# Mutating a minibinder against DNA-deoxyinosine glycosylase

A loop methionine, with its flexible, sulfur-bearing side chain, stood out at this site on DNA-deoxyinosine glycosylase, a DNA repair enzyme from Pseudomonadota. The rest of the site mixed hydrophobic and small polar residues with several arginines.

Target sequence: MTRLHGLPPIENPEACALVLGSMPGGASLRAARYYAHPQNLFWTFMGDLVGASPVLPYDVRVQHLRDAGIALWDVIGACEREGSLDSAIRGAVANDFATFFATHTKLRAVLFNGATAETTFRRQLPDTIVPADVALVRLPSTSPANRSIPTETKRLAWRDALAAAGVRVRPLPPV

Starting binder, 63 residues: KTIEDEFAEVLSNEHFLPFMFFYEDEYDEGGKVSDEATVKFAKSIKVSPETIEEALKIVEKYR

Modelled complex:
Amino acid sequence: MTRLHGLPPIENPEACALVLGSMPGGASLRAARYYAHPQNLFWTFMGDLVGASPVLPYDVRVQHLRDAGIALWDVIGACEREGSLDSAIRGAVANDFATFFATHTKLRAVLFNGATAETTFRRQLPDTIVPADVALVRLPSTSPANRSIPTETKRLAWRDALAAAGVRVRPLPPV
Amino acid sequence: KTIEDEFAEVLSNEHFLPFMFFYEDEYDEGGKVSDEATVKFAKSIKVSPETIEEALKIVEKYR
Repeated sequence: MTRLHGLPPIENPEACALVLGSMPGGASLRAARYYAHPQNLFWTFMGDLVGASPVLPYDVRVQHLRDAGIALWDVIGACEREGSLDSAIRGAVANDFATFFATHTKLRAVLFNGATAETTFRRQLPDTIVPADVALVRLPSTSPANRSIPTETKRLAWRDALAAAGVRVRPLPPV
Repeated sequence: KTIEDEFAEVLSNEHFLPFMFFYEDEYDEGGKVSDEATVKFAKSIKVSPETIEEALKIVEKYR
């Protein structure tokens, strides 16, 4: 059994939006980078919306997120795995959201990247952990495995949620 | 309703997160998720035969 730890949060104490995945995927764990799979749309959307373009070095993209008021984390902070990354995950433990919310008092929204993140959060954590004035919003997953929603529909949902949370988003070209 | 919501309806709390990790990783590697890989993984985490059949219906629906 090997204990796995998720990635540290990308954060700024002034963040107004917290984006949550359920836990890092295999490519992200191997790279120690959020949303490292080249077909994941997250960095495409952050490029379009806040200038964190996938053609930029990762640390530059991260700084664009911070400057935009976007924090990034996952629901699961630790779990157990036997052997390889392909083995079954056991004993999932959520991150310390009580401390995170206490230290990020400018948050206006938690944005779940996909249904798995929201379902995992609600199953692992009491409803009362989220401050009453913080909105909980499910967004369509940026994972390529989620094919039921067109990319442009996903991009617009991400834009609207970030803007509603107070992130200054770039204009999207007209259709 | 998303594919993730459909899996959440048939999988127990203890199986849901491991299965979704498997499903997304398998898709990332191969662009699809086979029945054989699904059965093998679900058995390895002790999903019941009845629940495996329901999961396979969802895999096929979104293939």

Every structure and every effect on binding described here was computed, and none was measured.

The starting binder had four helices and made most of its contacts through helix 2. Each candidate was built from, and compared with, the best design so far, called the template.

## 1. Y27F

Y27F, in binder helix 2, came out about level with the starting design in the prediction. Tyr27 had rested against target Pro144, Ala145 and Arg147 and hydrogen-bonded to the arginine. Phenylalanine kept the packing without that bond, suggesting that the hydroxyl added little. Binder Tyr23 also lost contact with target Ala145, and binder Tyr62 lost its backbone hydrogen bond to Arg147. The starting design remained the template.

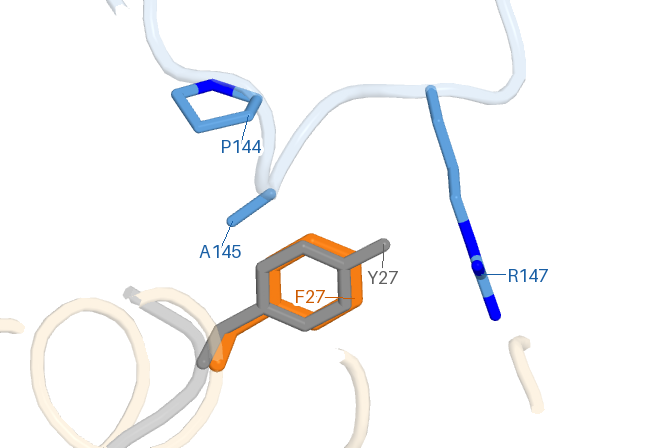
Y27F, with the old side chain gray, the new one orange, and target Pro144, Ala145 and Arg147 blue. Dashes in these pictures mark polar contacts in a single prediction; some don't hold up in repeat predictions, and the text doesn't count them.

## 2. T2Y

The T2Y candidate was inferior by the score and was dropped. Thr2, in the binder's opening loop, had only grazed target Ala115, Arg138 and Asn146, whereas tyrosine settled against Ala115, Arg138 and Ile149. Elsewhere, binder Phe41 came away from target Ala88. The large ring may have gained local contact at the expense of the overall fit.

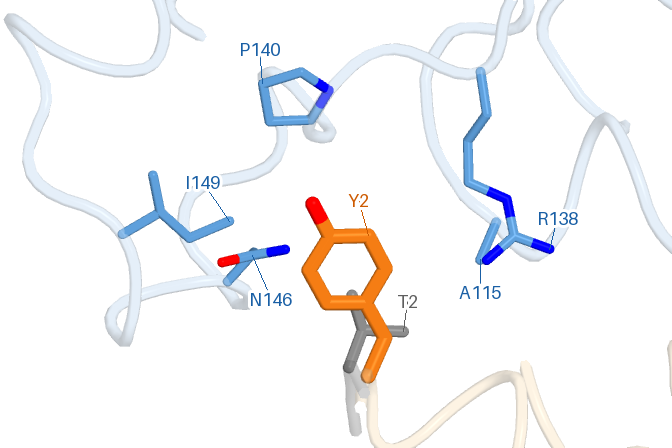
T2Y beside target Ala115, Arg138, Asn146 and Ile149.

## 3. D28E

With D28E in helix 2, the binder came out ahead in the prediction, and this candidate became the template. Glutamate lay against target His37 and kept a backbone hydrogen bond to it, just as aspartate had. The difference appeared nearby, where binder Asp25 no longer sat close to target Asp86. Less repulsion between those negative charges may have accounted for the gain.

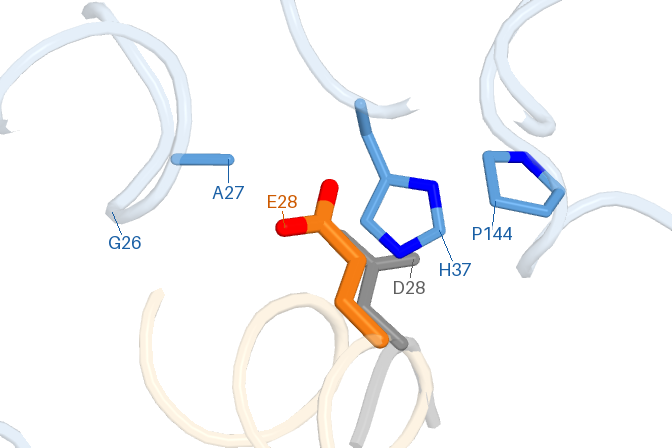
D28E with target Gly26, Ala27, His37 and Pro144.

## 4. E24L

E24L made the design far less likely to bind, by the model, and was rejected. Glu24, in binder helix 2, had made only faint contact with target Thr116, Ser143 and Ala145, yet with leucine the binder could not be placed reliably. A hydrocarbon side chain was perhaps ill suited to a spot bordered by hydroxyl groups.

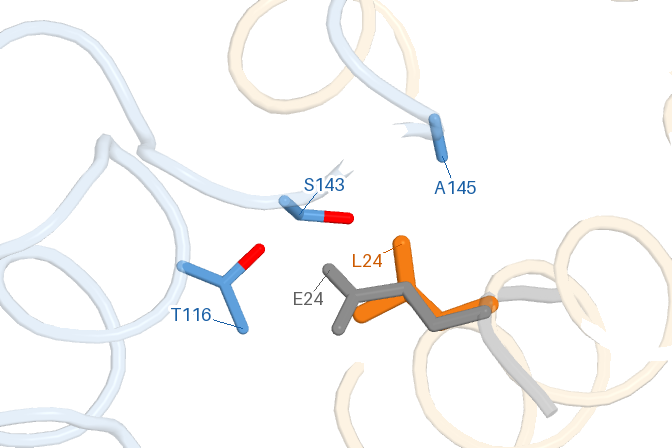
E24L near target Thr116, Ser143 and Ala145.

## 5. Y27F

Repeated on the template carrying Glu28, Y27F was neither superior nor inferior by the score and was not kept. The ring again held its contacts with target Pro144, Ala145 and Arg147 while giving up the hydrogen bond. Binder Leu17 reached target Ile89, and binder Glu24 hydrogen-bonded to target Ser143, with no net benefit.

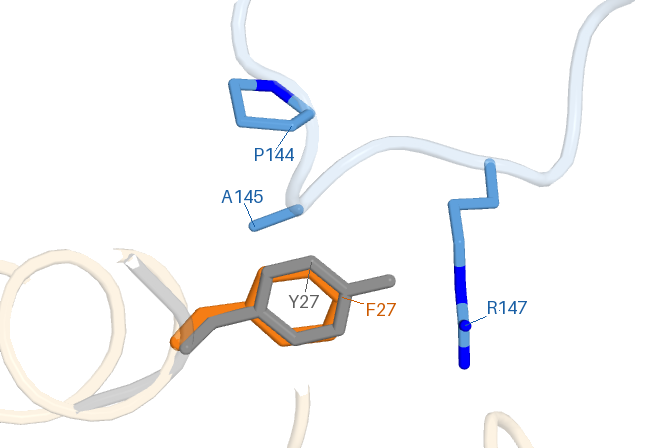
Y27F against target Pro144, Ala145 and Arg147.

## 6. Y62E

The helix 4 mutation Y62E came out far behind in the prediction, so the template stood. Binder Tyr62 had leaned on target Ser148 and hydrogen-bonded through its own backbone to target Arg147. With glutamate, no dependable arrangement of the complex emerged. Glutamate offers the same backbone groups, so the missing ring or the added charge was the likelier cause.

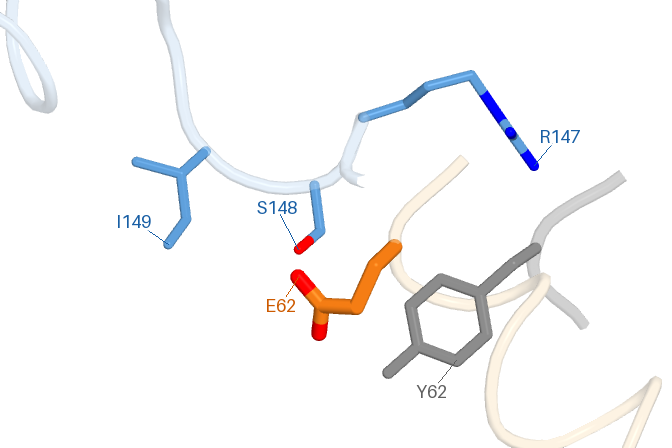
Y62E laid onto the earlier design's pose, with target Arg147, Ser148 and Ile149.

## 7. Y27L

By the score, Y27L was greatly inferior, and it was discarded. Where tyrosine had covered target Pro144, Ala145 and Arg147, leucine left the whole binding mode uncertain. Since phenylalanine had been tolerated, the lost hydroxyl was an unlikely explanation. This loop seemed to need a flat aromatic face, which suits packing against proline and arginine.

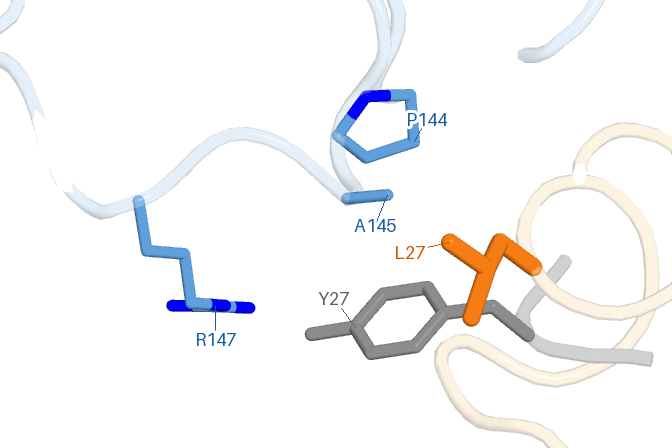
Y27L alongside target Pro144, Ala145 and Arg147.

## 8. I45F

I45F, in helix 3, finished far behind the template in the prediction and went no further. Binder Ile45 had sat against target Ala88, and the phenylalanine candidate had no trustworthy placement. The bulkier ring may have crowded that contact or disturbed the binder's own helix packing.

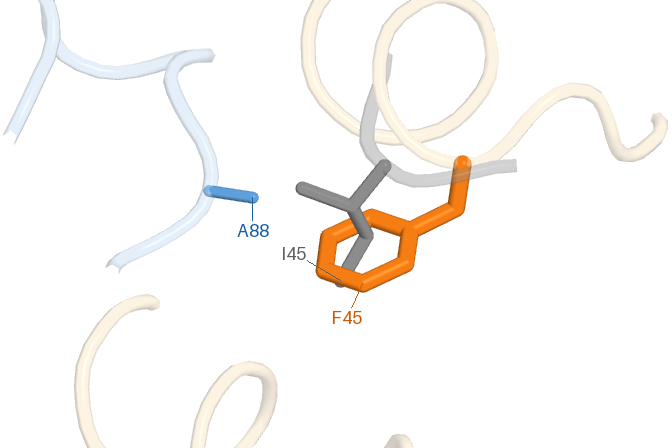
I45F next to target Ala88.

## 9. Y27W

The model rated Y27W about as likely to bind as the template, which was retained. Tryptophan kept contact with target Ala145 and Arg147 but lost Pro144 and the hydrogen bond. Binder Leu17, Phe21 and Glu24 gained contacts with target Ile89, Ser87 and Ser143, respectively, while binder Ile45 slipped off target Ala88. Tolerance of another ring strengthened the inference that aromatic character mattered here.

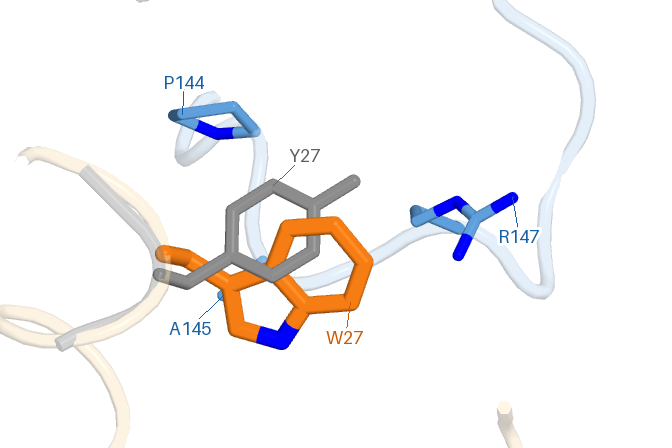
Y27W with target Pro144, Ala145 and Arg147.

## 10. E24R

The charge reversal E24R proved superior by the score and joined D28E in the template. Glutamate had only skimmed target Thr116, Ser143 and Ala145, but arginine hydrogen-bonded to the backbone of Met23, the target's loop methionine. Arginine is long and can donate a hydrogen bond to a backbone carbonyl, which probably helped, as neither glutamate nor leucine offers such a side chain.

The surrounding packing shifted too. Binder Leu17 traded target Met23 for Ile89, while binder Phe21 and Ile45 eased away from target Gly25 and Ala88, respectively.

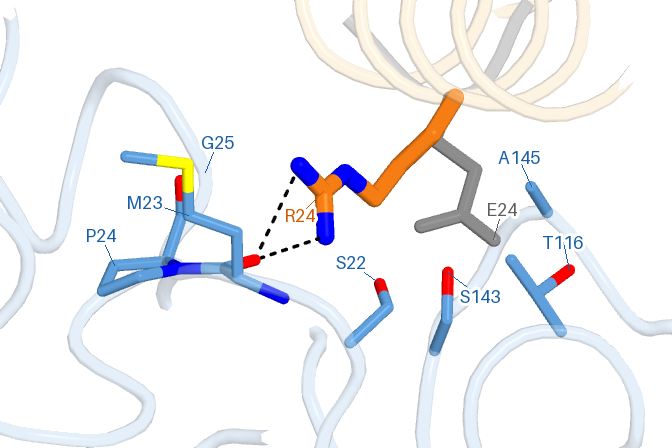
E24R among target Ser22 to Gly25, Thr116, Ser143 and Ala145.

## 11. F21Q

F21Q, in helix 2, roughly tied with the template in the prediction and was not adopted. Phenylalanine had touched target Met23 and Ile89. Glutamine stayed against Met23 and hydrogen-bonded to the backbone of target Pro24, so a polar bond apparently offset the lost hydrophobic contact. Binder Ala8 also gained a backbone hydrogen bond to target Arg123, and binder Ile45 returned to target Ala88.

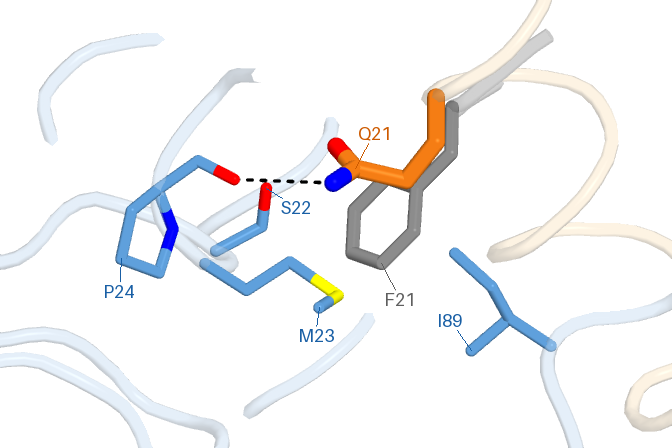
F21Q beside target Ser22, Met23, Pro24 and Ile89.

## 12. Y62N

With Y62N, the candidate was much less likely to bind, by the model, and was set aside. Asparagine scarcely reached target Ser148, and the backbone bond to target Arg147 disappeared. Binder Asp5 lost its salt bridge with target Arg138, and binder Glu4 and Asn13 lost packing against target Ala115 and Arg123. New contacts, including a salt bridge from binder Asp25 to target Arg81, did not compensate. Because a neutral replacement also fared badly, loss of the tyrosine side chain seemed a better explanation than charge alone.

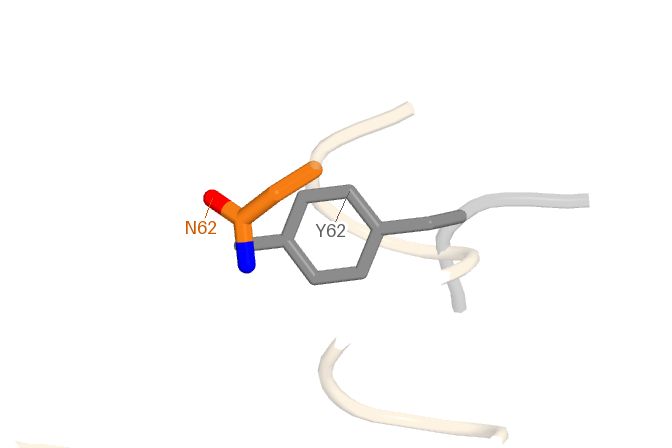
Y62N, with the old binder laid onto the new pose and no target residue close enough to draw.

## 13. E4N, F41Y, Y62W and R63W

Together, E4N, F41Y, Y62W and R63W were far inferior by the score, and none was carried forward. In helix 1, binder Asn4 lost the contacts glutamate had made with target Ala115 and Asn146, and neighbouring Asp5 lost its salt bridge to target Arg138. In helix 3, binder Tyr41 kept target Ala88 and added Ser87.

At the binder's tail, Trp62 lay on target Ala115 instead of Arg147 and Ser148. Trp63 met target Ile149, whereas the original arginine had only brushed Arg147. The bulky tail may have displaced helix 1, but no single mutation could be blamed.

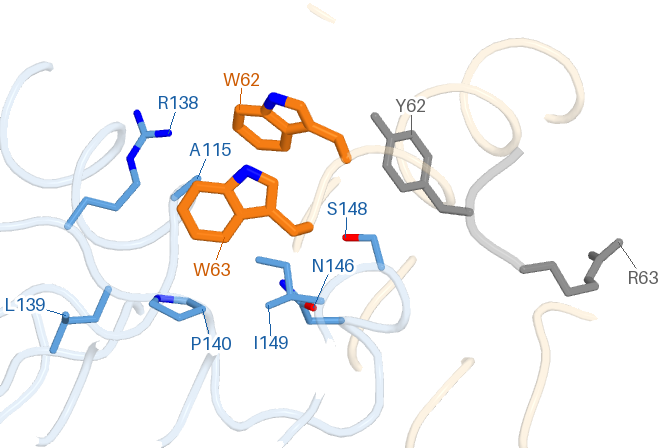
R63W and Y62W, with the old binder laid onto the new pose, near target Ala115, Arg138, Asn146, Ser148 and Ile149.

## 14. T2V, N13D, F21Q and I45V

The candidate combining T2V, N13D, F21Q and I45V came out ahead in the prediction and became the template. In helix 2, binder Asp13 stayed against target Arg123 and replaced asparagine's hydrogen bond with a salt bridge. Binder Gln21 again gave up target Ile89, kept Met23 and bonded to the Pro24 backbone. Binder Val45 nestled against target Ala88, which isoleucine had hardly reached in the previous template, while Val2 remained peripheral.

Target Ser87 also gained hydrogen bonds with binder Asp25 and the Phe22 backbone, plus packing from Phe41. The new charge pair and this closer fit were plausible contributors. Only F21Q had been tested alone, with little effect, so the gain could not be assigned to one mutation.

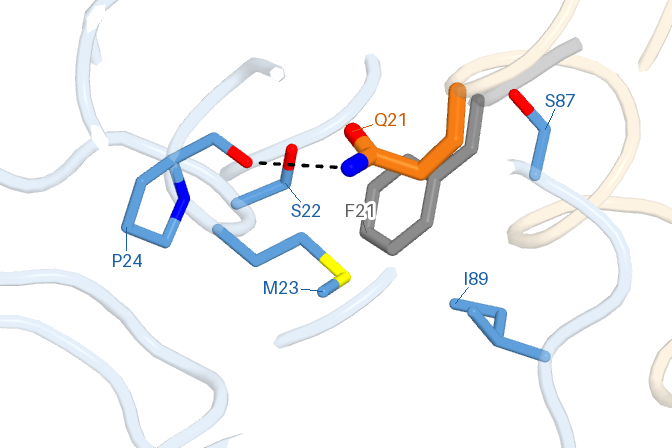
F21Q with target Ser22, Met23, Pro24, Ser87 and Ile89.

## 15. Y27F

On the updated template, Y27F was essentially even by the score, and tyrosine stayed. Here Tyr27 already lacked its hydrogen bond, and both rings lay against target Pro144, Ala145 and Arg147. Binder Tyr62 lost its backbone bond to Arg147 at no evident cost, as in the first candidate, suggesting that its importance lay elsewhere.

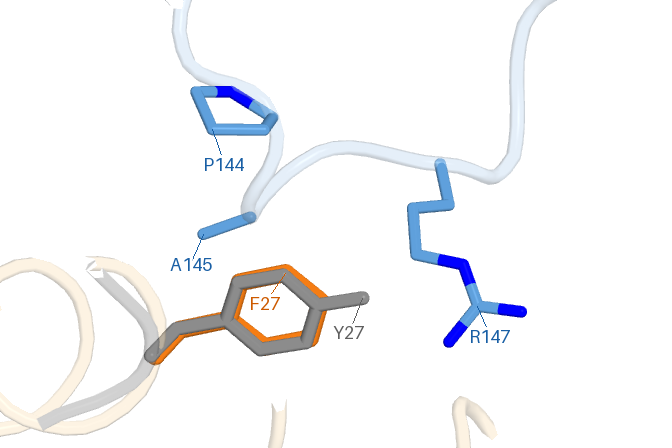
Y27F facing target Pro144, Ala145 and Arg147.

## 16. D5Q, F16T, Q21H and R24V

D5Q, F16T, Q21H and R24V jointly left the design far less likely to bind, by the model, and the template was kept. Binder Asp5 had paired with target Arg138, and Phe16 had covered target Thr116 and Thr119. Binder Gln21 and Arg24 had bonded to the target backbone at Pro24 and Met23. With all four replaced, no credible complex was obtained. Removing several anchors at once probably explained this, although their shares could not be separated.

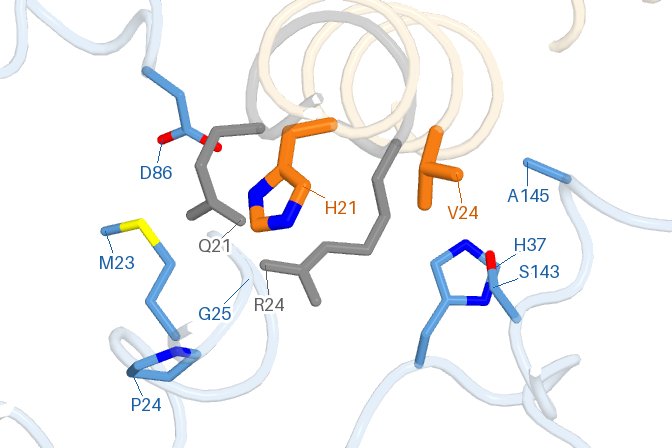
Q21H and R24V near target Met23, Pro24, Gly25, His37, Asp86, Ser143 and Ala145.

## The best design

Candidate 14 was the best overall and came out far ahead of the starting binder in the prediction. It carried T2V, N13D, F21Q, E24R, D28E and I45V, and its interface was modelled with confidence.

Final sequence: KVIEDEFAEVLSDEHFLPFMQFYRDEYEEGGKVSDEATVKFAKSVKVSPETIEEALKIVEKYR

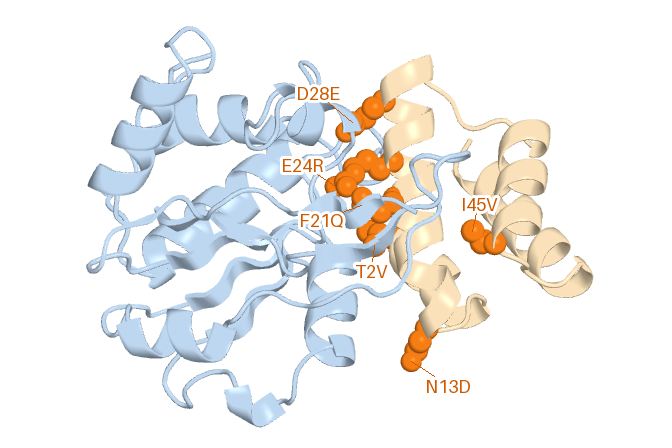
The final complex, with the target pale blue, the binder pale orange and the side chains that differ from the start as orange spheres.

## What the predictions favored

Binder helix 2 carried most of the modelled interface. Its Phe16 and Met20 covered target Thr116, and its Leu17 met target Met23, Ile76 and Ile89, though none was mutated alone. Position 27 called for an aromatic ring against target Ala145 and Arg147, with tyrosine, phenylalanine and tryptophan about equal. The predictions favored arginine at 24, reaching the target Met23 backbone, and glutamate over aspartate at 28, beside target His37. Position 21 accepted phenylalanine or glutamine.

Around this core, the best design matched binder Asp5, Asp13 and Glu29 to target Arg138, Arg123 and Arg30, although the separate value of these salt bridges was untested. The predictions also favored valine or isoleucine at binder position 45, near target Ala88, and tyrosine at 62.

The choices to avoid were leucine at binder position 24 or 27, phenylalanine at 45, glutamate or asparagine at 62 and, less severely, tyrosine at 2. Tryptophans at 62 and 63 and valine at 24 were suspect, but appeared only in combinations.